# Fitting a minibinder to a PepSY-like protein

The target was a PepSY-like beta-lactamase-inhibitor protein from Flavobacterium, possibly just one domain of it. The site spanned a helix, several strands and the adjoining loops, faced mainly by the first two helices of a 94-residue minibinder. Nothing was tested at the bench: all structures and effects on binding were computed.

Target sequence: MEKITLLIICFLVISCQKQSNNESLLEKENTFLKKKNDSLKTRLKIANDSLHVLKGQFSWYDSEYDNVDFKKKGIKDPEKFITDGLRSKPELIPIKGVLGGTISFGQIQLLGNKYLIAYYDDGHIEGKSIYQYKLNDSGKLEFKIVGSE

Starting binder: DDDDDLDDVRQFIRRNMETLIVLIMIVRKKDDDDDIKKELKKIIIFFFQRLQRVFDRVLDDVDDDDDDDDFRENIKERFQQLESLLNALLKILS

This is the structural model for those sequences.
Amino acid sequence: MEKITLLIICFLVISCQKQSNNESLLEKENTFLKKKNDSLKTRLKIANDSLHVLKGQFSWYDSEYDNVDFKKKGIKDPEKFITDGLRSKPELIPIKGVLGGTISFGQIQLLGNKYLIAYYDDGHIEGKSIYQYKLNDSGKLEFKIVGSE
Amino acid sequence: DDDDDLDDVRQFIRRNMETLIVLIMIVRKKDDDDDIKKELKKIIIFFFQRLQRVFDRVLDDVDDDDDDDDFRENIKERFQQLESLLNALLKILS
Repeated sequence: MEKITLLIICFLVISCQKQSNNESLLEKENTFLKKKNDSLKTRLKIANDSLHVLKGQFSWYDSEYDNVDFKKKGIKDPEKFITDGLRSKPELIPIKGVLGGTISFGQIQLLGNKYLIAYYDDGHIEGKSIYQYKLNDSGKLEFKIVGSE
Repeated sequence: DDDDDLDDVRQFIRRNMETLIVLIMIVRKKDDDDDIKKELKKIIIFFFQRLQRVFDRVLDDVDDDDDDDDFRENIKERFQQLESLLNALLKILS
């Protein structure tokens, strides 16, 4: 009842204005485009918020379960410790650069508490390897190549 | 302004599925009786199952009367295709 009454009132007000038909049509179209743009912005924010939750919940390294041995040895940021440890050892990359290029690590992704995948390149050639890592009794990182592609 | 935010969701899913595929390609080259191969197969299955659960949660969070059903069905269909590929590749690992 109230919705129908409000629609009738709005329609009558709009219909009585002949002077600005073209301006009224442009204003309606602008209002529609603005509402559509606002709706798209809201959907984008929801998608970005869901992606942020996705990234937090889908981690190849679980900070509750995978870092226990590292925290026992006083390492406050095990993910950074592991990735920095591997990046500091470019000699563990199984290929050499070409054309004067220097091979170096790019993306490193931890795979639980024992493994990681590392990408490497020199700008001309590239590769990727799985490494096994462990923290020895003295608190030193050890890496072993498991396979390469 | 057009595909960037949809592209973020697709790129995240694509990158993580590509990581699984690369893992499978490396792991399948190892000998079947290698303990490392067995451990890495468990890791692949574990992370695939986590991706499935997170993907299902995203679909639930985007559920709205004004939402485009084609968008939700497209993402669901693409994930099902990647799941079928992974299951086939895991069978090759066996």

A script made every replacement in the binder. Each variant was compared with its parent, the best design up to that point.

## The second helix

For the V9I+I43F+R57Y variant, binding probably deteriorated sharply. Binder I43 had rested against target Y115, while V9 and R57 only grazed the target. Phenylalanine may have been too bulky there, but the model found no reliable placement to show it. The starting design remained the parent.

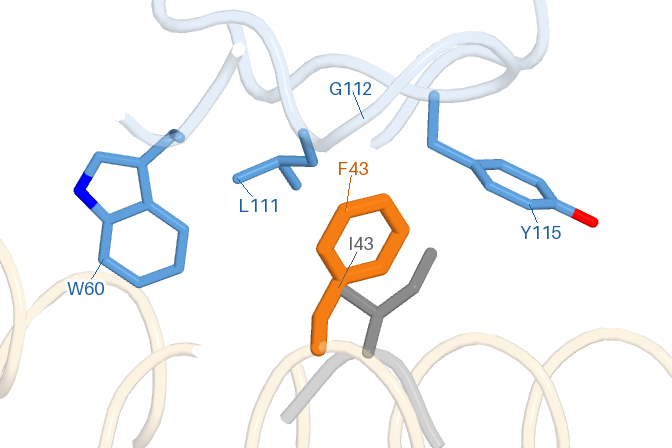
I43F overlaid on the parent's pose near target W60, L111 and Y115, with the old side chain gray, the new one orange and target residues blue. Each close-up shows one of several predicted models, with close polar atoms joined by dashes; the discussion ignores those that don't recur across predictions.

The predicted effect of E39M+L40G+V58F, judged against the parent, was a reduction in binding. Binder M39 still touched target Y115 but could not keep glutamate's hydrogen bond to it or the salt bridge to target K114. Glycine gave up leucine's packing on Y115. Although the new phenylalanine reached target A47, the binder shifted and shed contacts elsewhere.

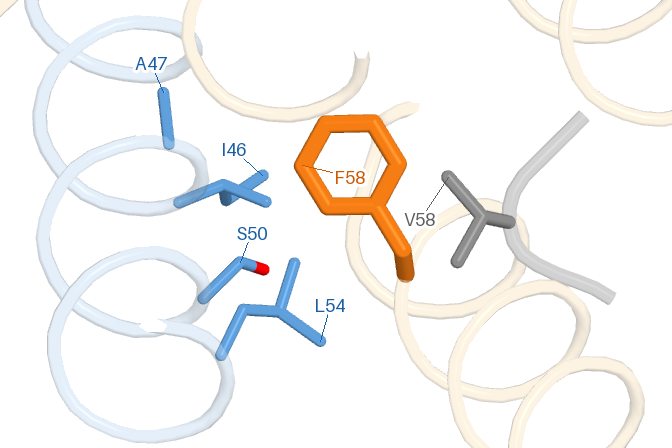
V58F beside target A47, S50 and L54.

## The first helix and its neighbors

Model output for I26T+V27L+E39M: severely impaired binding, with no dependable pose. Binder I26 had nestled against target I130 and G147 through E149, whereas V27 had no lasting contact. Smaller, polar threonine plausibly suited that spot poorly, though the salt bridge from binder E39 was also removed.

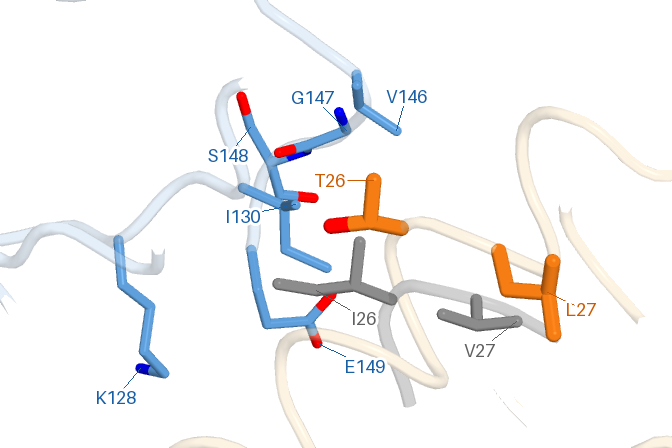
I26T+V27L superimposed on the parent's pose near target I130, G147, S148 and E149.

For F12E+E39A+D67E, binding probably fell steeply, and the complex could not be modelled with confidence. Binder F12 had covered target L51, K55 and F58, a largely greasy patch that glutamate might fit badly. Alanine also removed the charge facing target K114. Binder D67 lay off the interface.

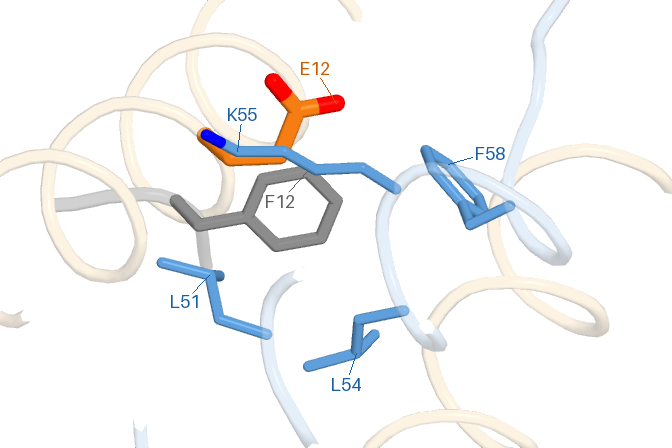
F12E overlaid on the parent's pose near target L51, K55 and F58.

The computed effect of T19R+L51W+D67E was a large reduction in binding. Binder T19 had touched target W60 and hydrogen-bonded to Q109, and binder L51 had leaned on target F58. Both replacements added bulk near these aromatic rings, suggesting crowding, but no trustworthy pose emerged.

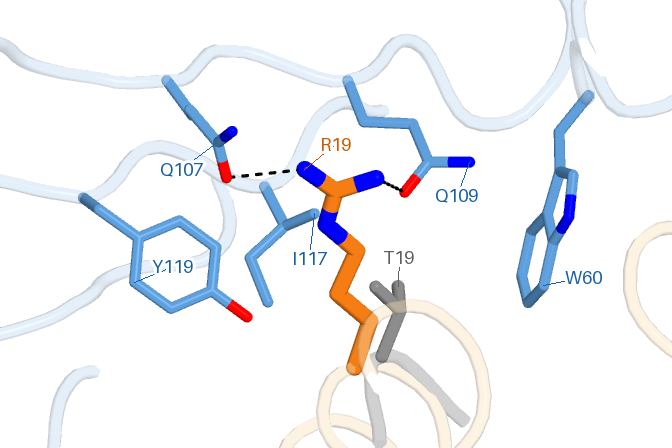
T19R among target W60, Q109 and I117.

The model gave N16T+V22Q+L51V much weaker binding and no clear placement. Binder N16 had hydrogen-bonded to target W60, V22 had met target I117 and K128, and binder L51 had contacted target F58. Shortening two side chains may have loosened the hold on the aromatic loop, though glutamine's role could not be separated.

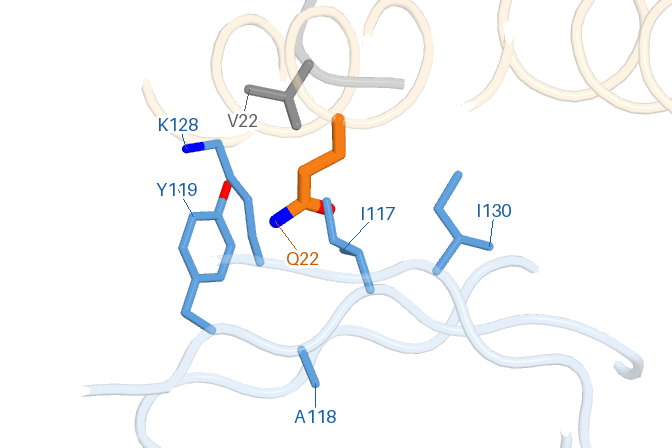
V22Q superimposed on the parent's pose near target I117, Y119 and K128.

## The aromatic loop and the rim

For L20M+K30G+R57A, binding probably deteriorated. Binder M20 gained packing on target W60, and A57 on target L54. Glycine, however, lost the lysine's packing and backbone hydrogen bond at target V146, which may have outweighed those gains.

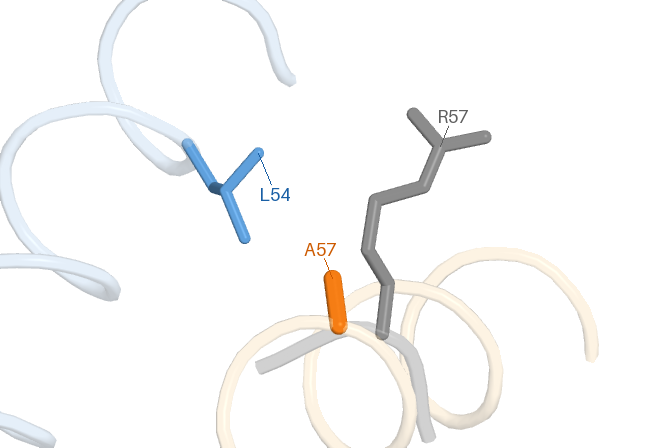
R57A beside target L54, with the old binder laid onto the new pose.

The predicted effect of F12E+L20W+F47V was a major loss of binding, without a credible pose. Binder F47 had spanned target F58, W60 and L111, a surface valine was probably too small to cover. The variant also removed the ring at binder position 12 and enlarged L20, which had no stable contact.

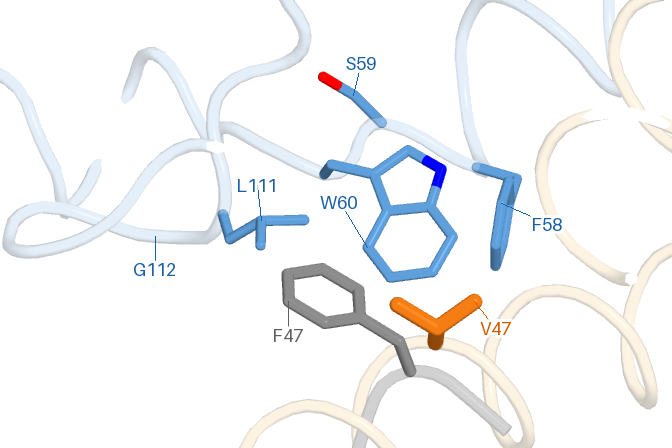
F47V overlaid on the parent's pose near target F58, W60 and L111.

Model output for E39R+F47E+D68N: greatly impaired binding and an uncertain placement. In the parent's arrangement, arginine would have faced like-charged target K114, and glutamate would have brought charge into the hydrophobic patch around target W60. Either could have hurt. Binder D68 had only brushed target R43.

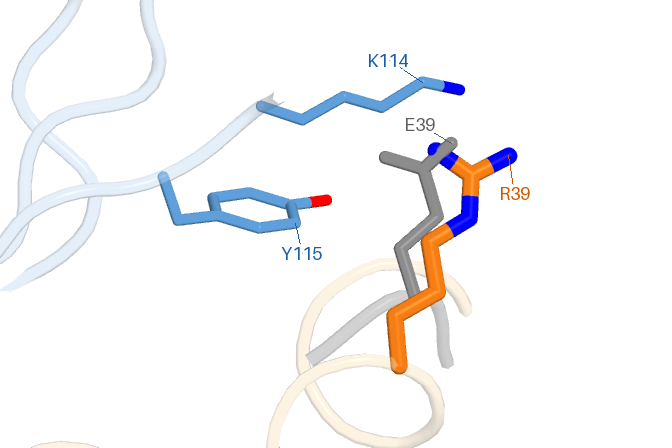
E39R next to target K114 and Y115.

## Along the strands

For V9W+V22F+I26V, binding probably stayed about the same, so the starting design was kept. Binder W9 lay against target L51 and K55, F22 spread farther across the strands, and V26 held target I130 but no longer S148 or E149. The pose moved, breaking the salt bridge from binder K29 to target E149. Gains and losses may have cancelled.

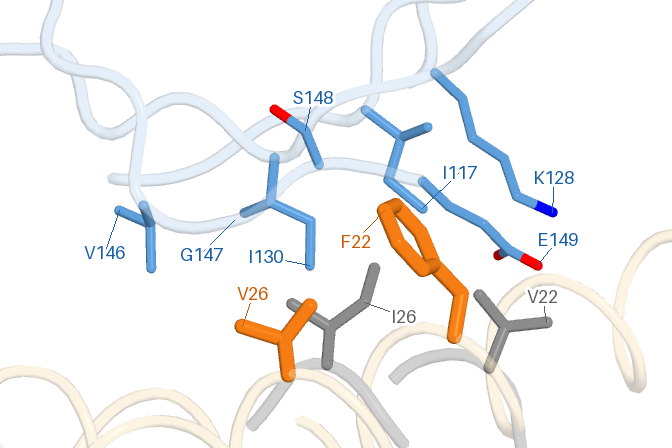
V22F+I26V near target I117, K128, I130 and V146, with the old binder laid onto the new pose.

The modelled effect of F12R+I26L+L40P was a steep reduction in binding, with no reliable complex. Proline could have disrupted the binder's second helix where L40 had met target Y115. The other replacements altered side chains facing target F58 and I130, leaving the cause unresolved.

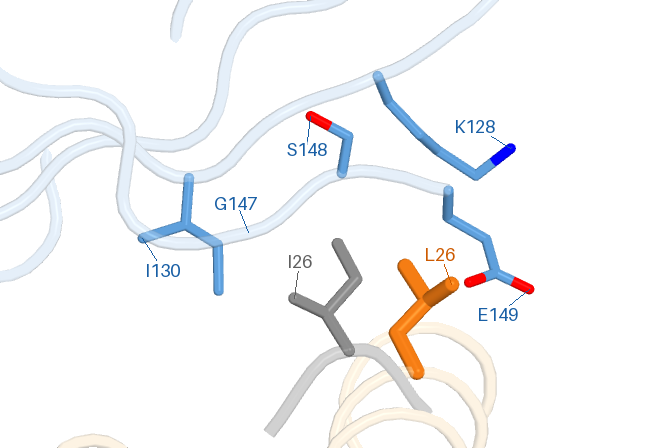
I26L superimposed on the parent's pose near target I130, G147 and E149.

The prediction for N16H+T19R+R50Q was badly impaired binding and no settled pose. All three original residues had made hydrogen bonds: binder N16 to target W60, T19 to target Q109, and R50 to the backbone of target Q57 and S59. Larger side chains near W60 may have been hard to accommodate.

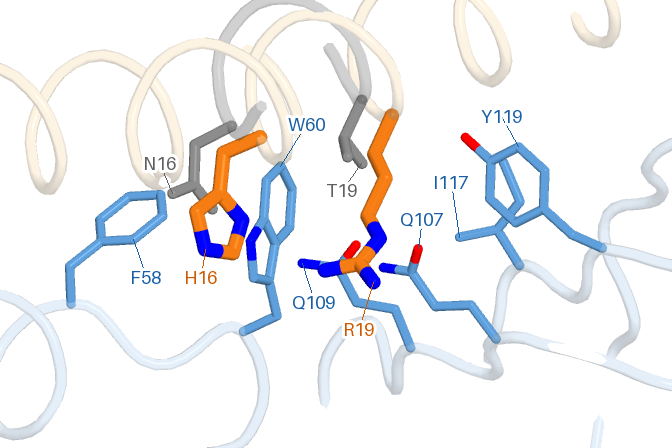
N16H+T19R overlaid on the parent's pose near target F58, W60 and Q109.

For V22S+R50N+V54I, binding probably improved, and this variant became the parent. Binder S22 traded packing on target I117 for a hydrogen bond to Y119, a plausible use of a small hydroxyl side chain. Binder N50 still touched target F58 without arginine's hydrogen bonds, and I54 kept target L54 and F58. Binder D8 picked up target N48, while T19 lost its bond to target Q109. No single replacement could be credited.

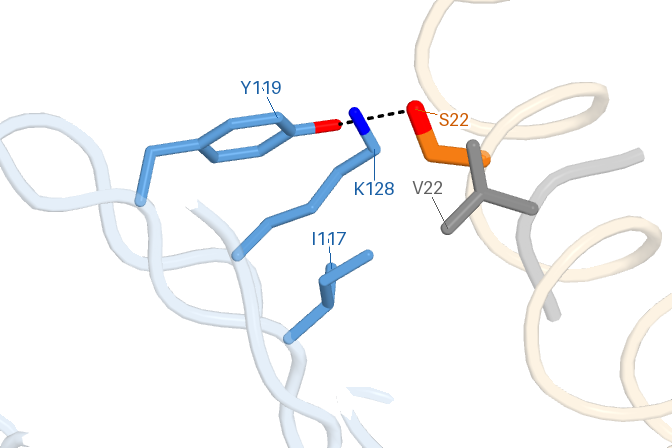
V22S among target I117, Y119 and K128.

## The hydrophobic patch and its borders

The predicted effect of I36F+I43A+R53L, judged against this new parent, was an improvement, and all three were carried forward. Binder F36 kept target Y115 and reached I130 instead of V146. Binder A43 met target W60 and L111 rather than Y115, and L40 also gained target L111. The small alanine perhaps let the helix settle closer. Binder position 53 made no lasting contact either way, and D8 let go of target N48.

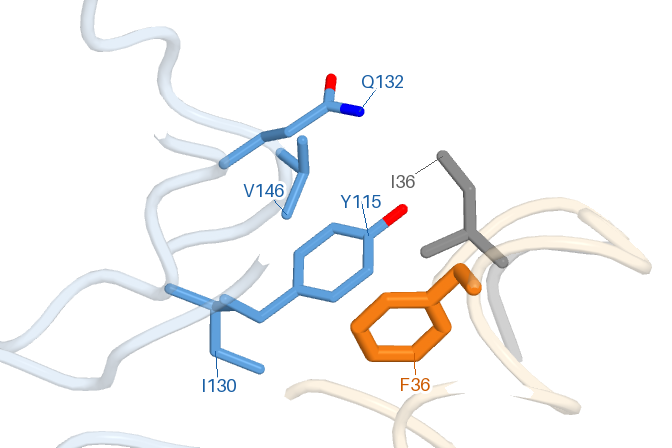
I36F beside target Y115, I130 and V146.

Model output for T19E+K29E+K30Y: far weaker binding, with no convincing placement. One glutamate put charge where binder T19 had touched target W60. The other turned a salt bridge with target E149 into likely repulsion. Tyrosine replaced the lysine resting on target V146.

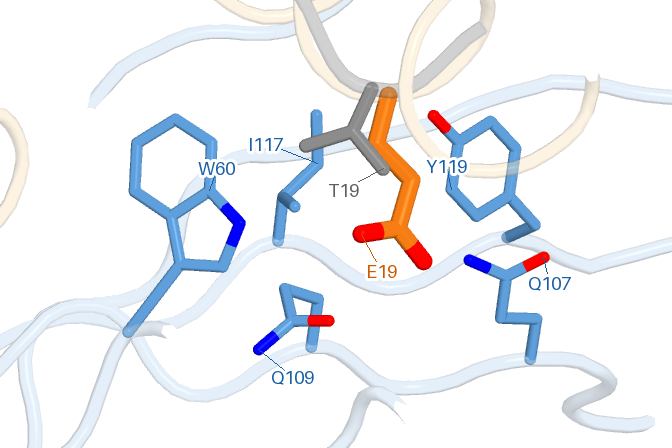
T19E superimposed on the parent's pose near target W60, Q109 and I117.

For V9M+I26L+K30R, binding probably deteriorated greatly. Binder M9 gained target L51, and R30 hydrogen-bonded to the backbone of target V146. But binder L26 retained only target I130 and S148 from isoleucine's broad footprint, and the K29 salt bridge to target E149 vanished. Leucine's different branching may have fitted the strands poorly.

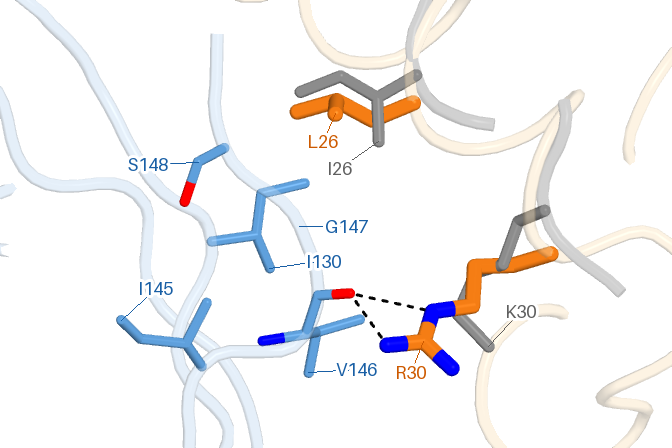
I26L+K30R near target I130, V146 and S148, with the old binder laid onto the new pose.

The computed effect of F12K+T19V+L53N was an improvement in binding, making this variant the parent. Binder F12 had by then lost steady contact, whereas K12 lay along target K55 and F58, presumably using its hydrocarbon stem. Binder V19, threonine's nonpolar look-alike, kept target W60 and added packing on Q109. Binder N53 only skimmed the surface, while I13 gained target F58. The individual contributions remained unknown.

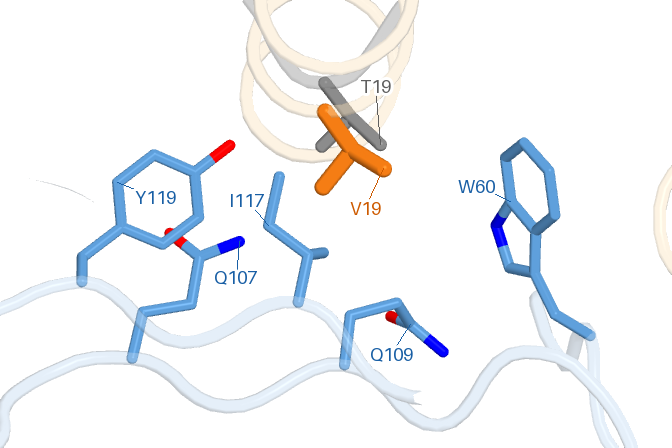
T19V among target W60, Q109 and I117.

The model gave R15F+F47Y+R57V impaired binding, so the parent was retained. Binder R15 had hydrogen-bonded to target Q109 and the I108 backbone. Phenylalanine could only pack there, a likely cost. Binder Y47 kept target F58 and W60, V57 touched target S50 instead of L54, and I26 lost part of its hold on the strands.

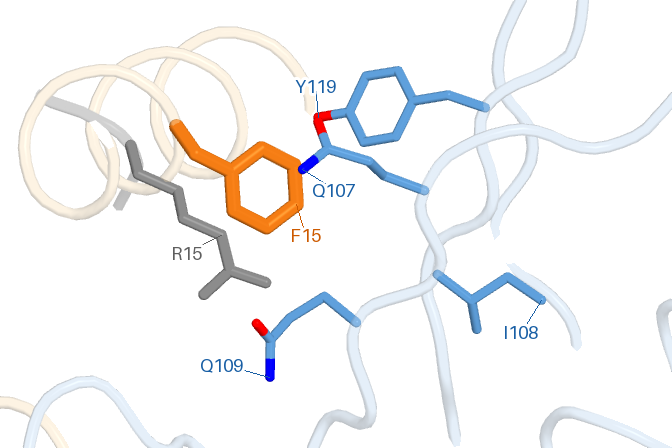
R15F beside target Q107, I108, Q109 and Y119.

## What the target wanted

The best design carried F12K+T19V+V22S+I36F+I43A+R50N+R53N+V54I and was predicted to bind far better than the start, with a confidently modelled interface.

Final binder: DDDDDLDDVRQKIRRNMEVLISLIMIVRKKDDDDDFKKELKKAIIFFFQNLQNIFDRVLDDVDDDDDDDDFRENIKERFQQLESLLNALLKILS

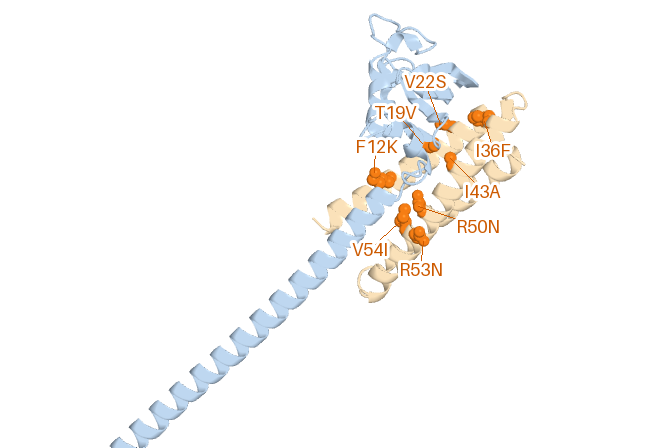
The final complex, with the target pale blue, the binder pale orange and side chains that differ from the start as orange spheres.

Because replacements always came in groups, these preferences were inferences. The predictions favored a hydrophobic core against target F58, W60 and L111, supplied by binder V19, L23, L40, F47 and I54, with a small alanine at 43. Binder F36 covered target Y115 and I130, and a beta-branched hydrophobic residue at 26, isoleucine or possibly valine, suited the strands.

Around that core, the predictions favored matched polar partners: binder R15 with target Q109, N16 with W60, S22 with Y119, K29 with E149, and E39 near K114. Binder N50 hydrogen-bonded to the backbone of target Q57 and S59 in the final model. Lysine served at binder positions 12 and 30, although glutamate and arginine at 12 had appeared in poorer variants of the starting design.

The predictions argued against charge at binder positions 19 and 47, leucine or threonine at 26, reversed charges at 29 and 39, and glycine or proline at 40. Extra contacts alone did not ensure better predicted binding.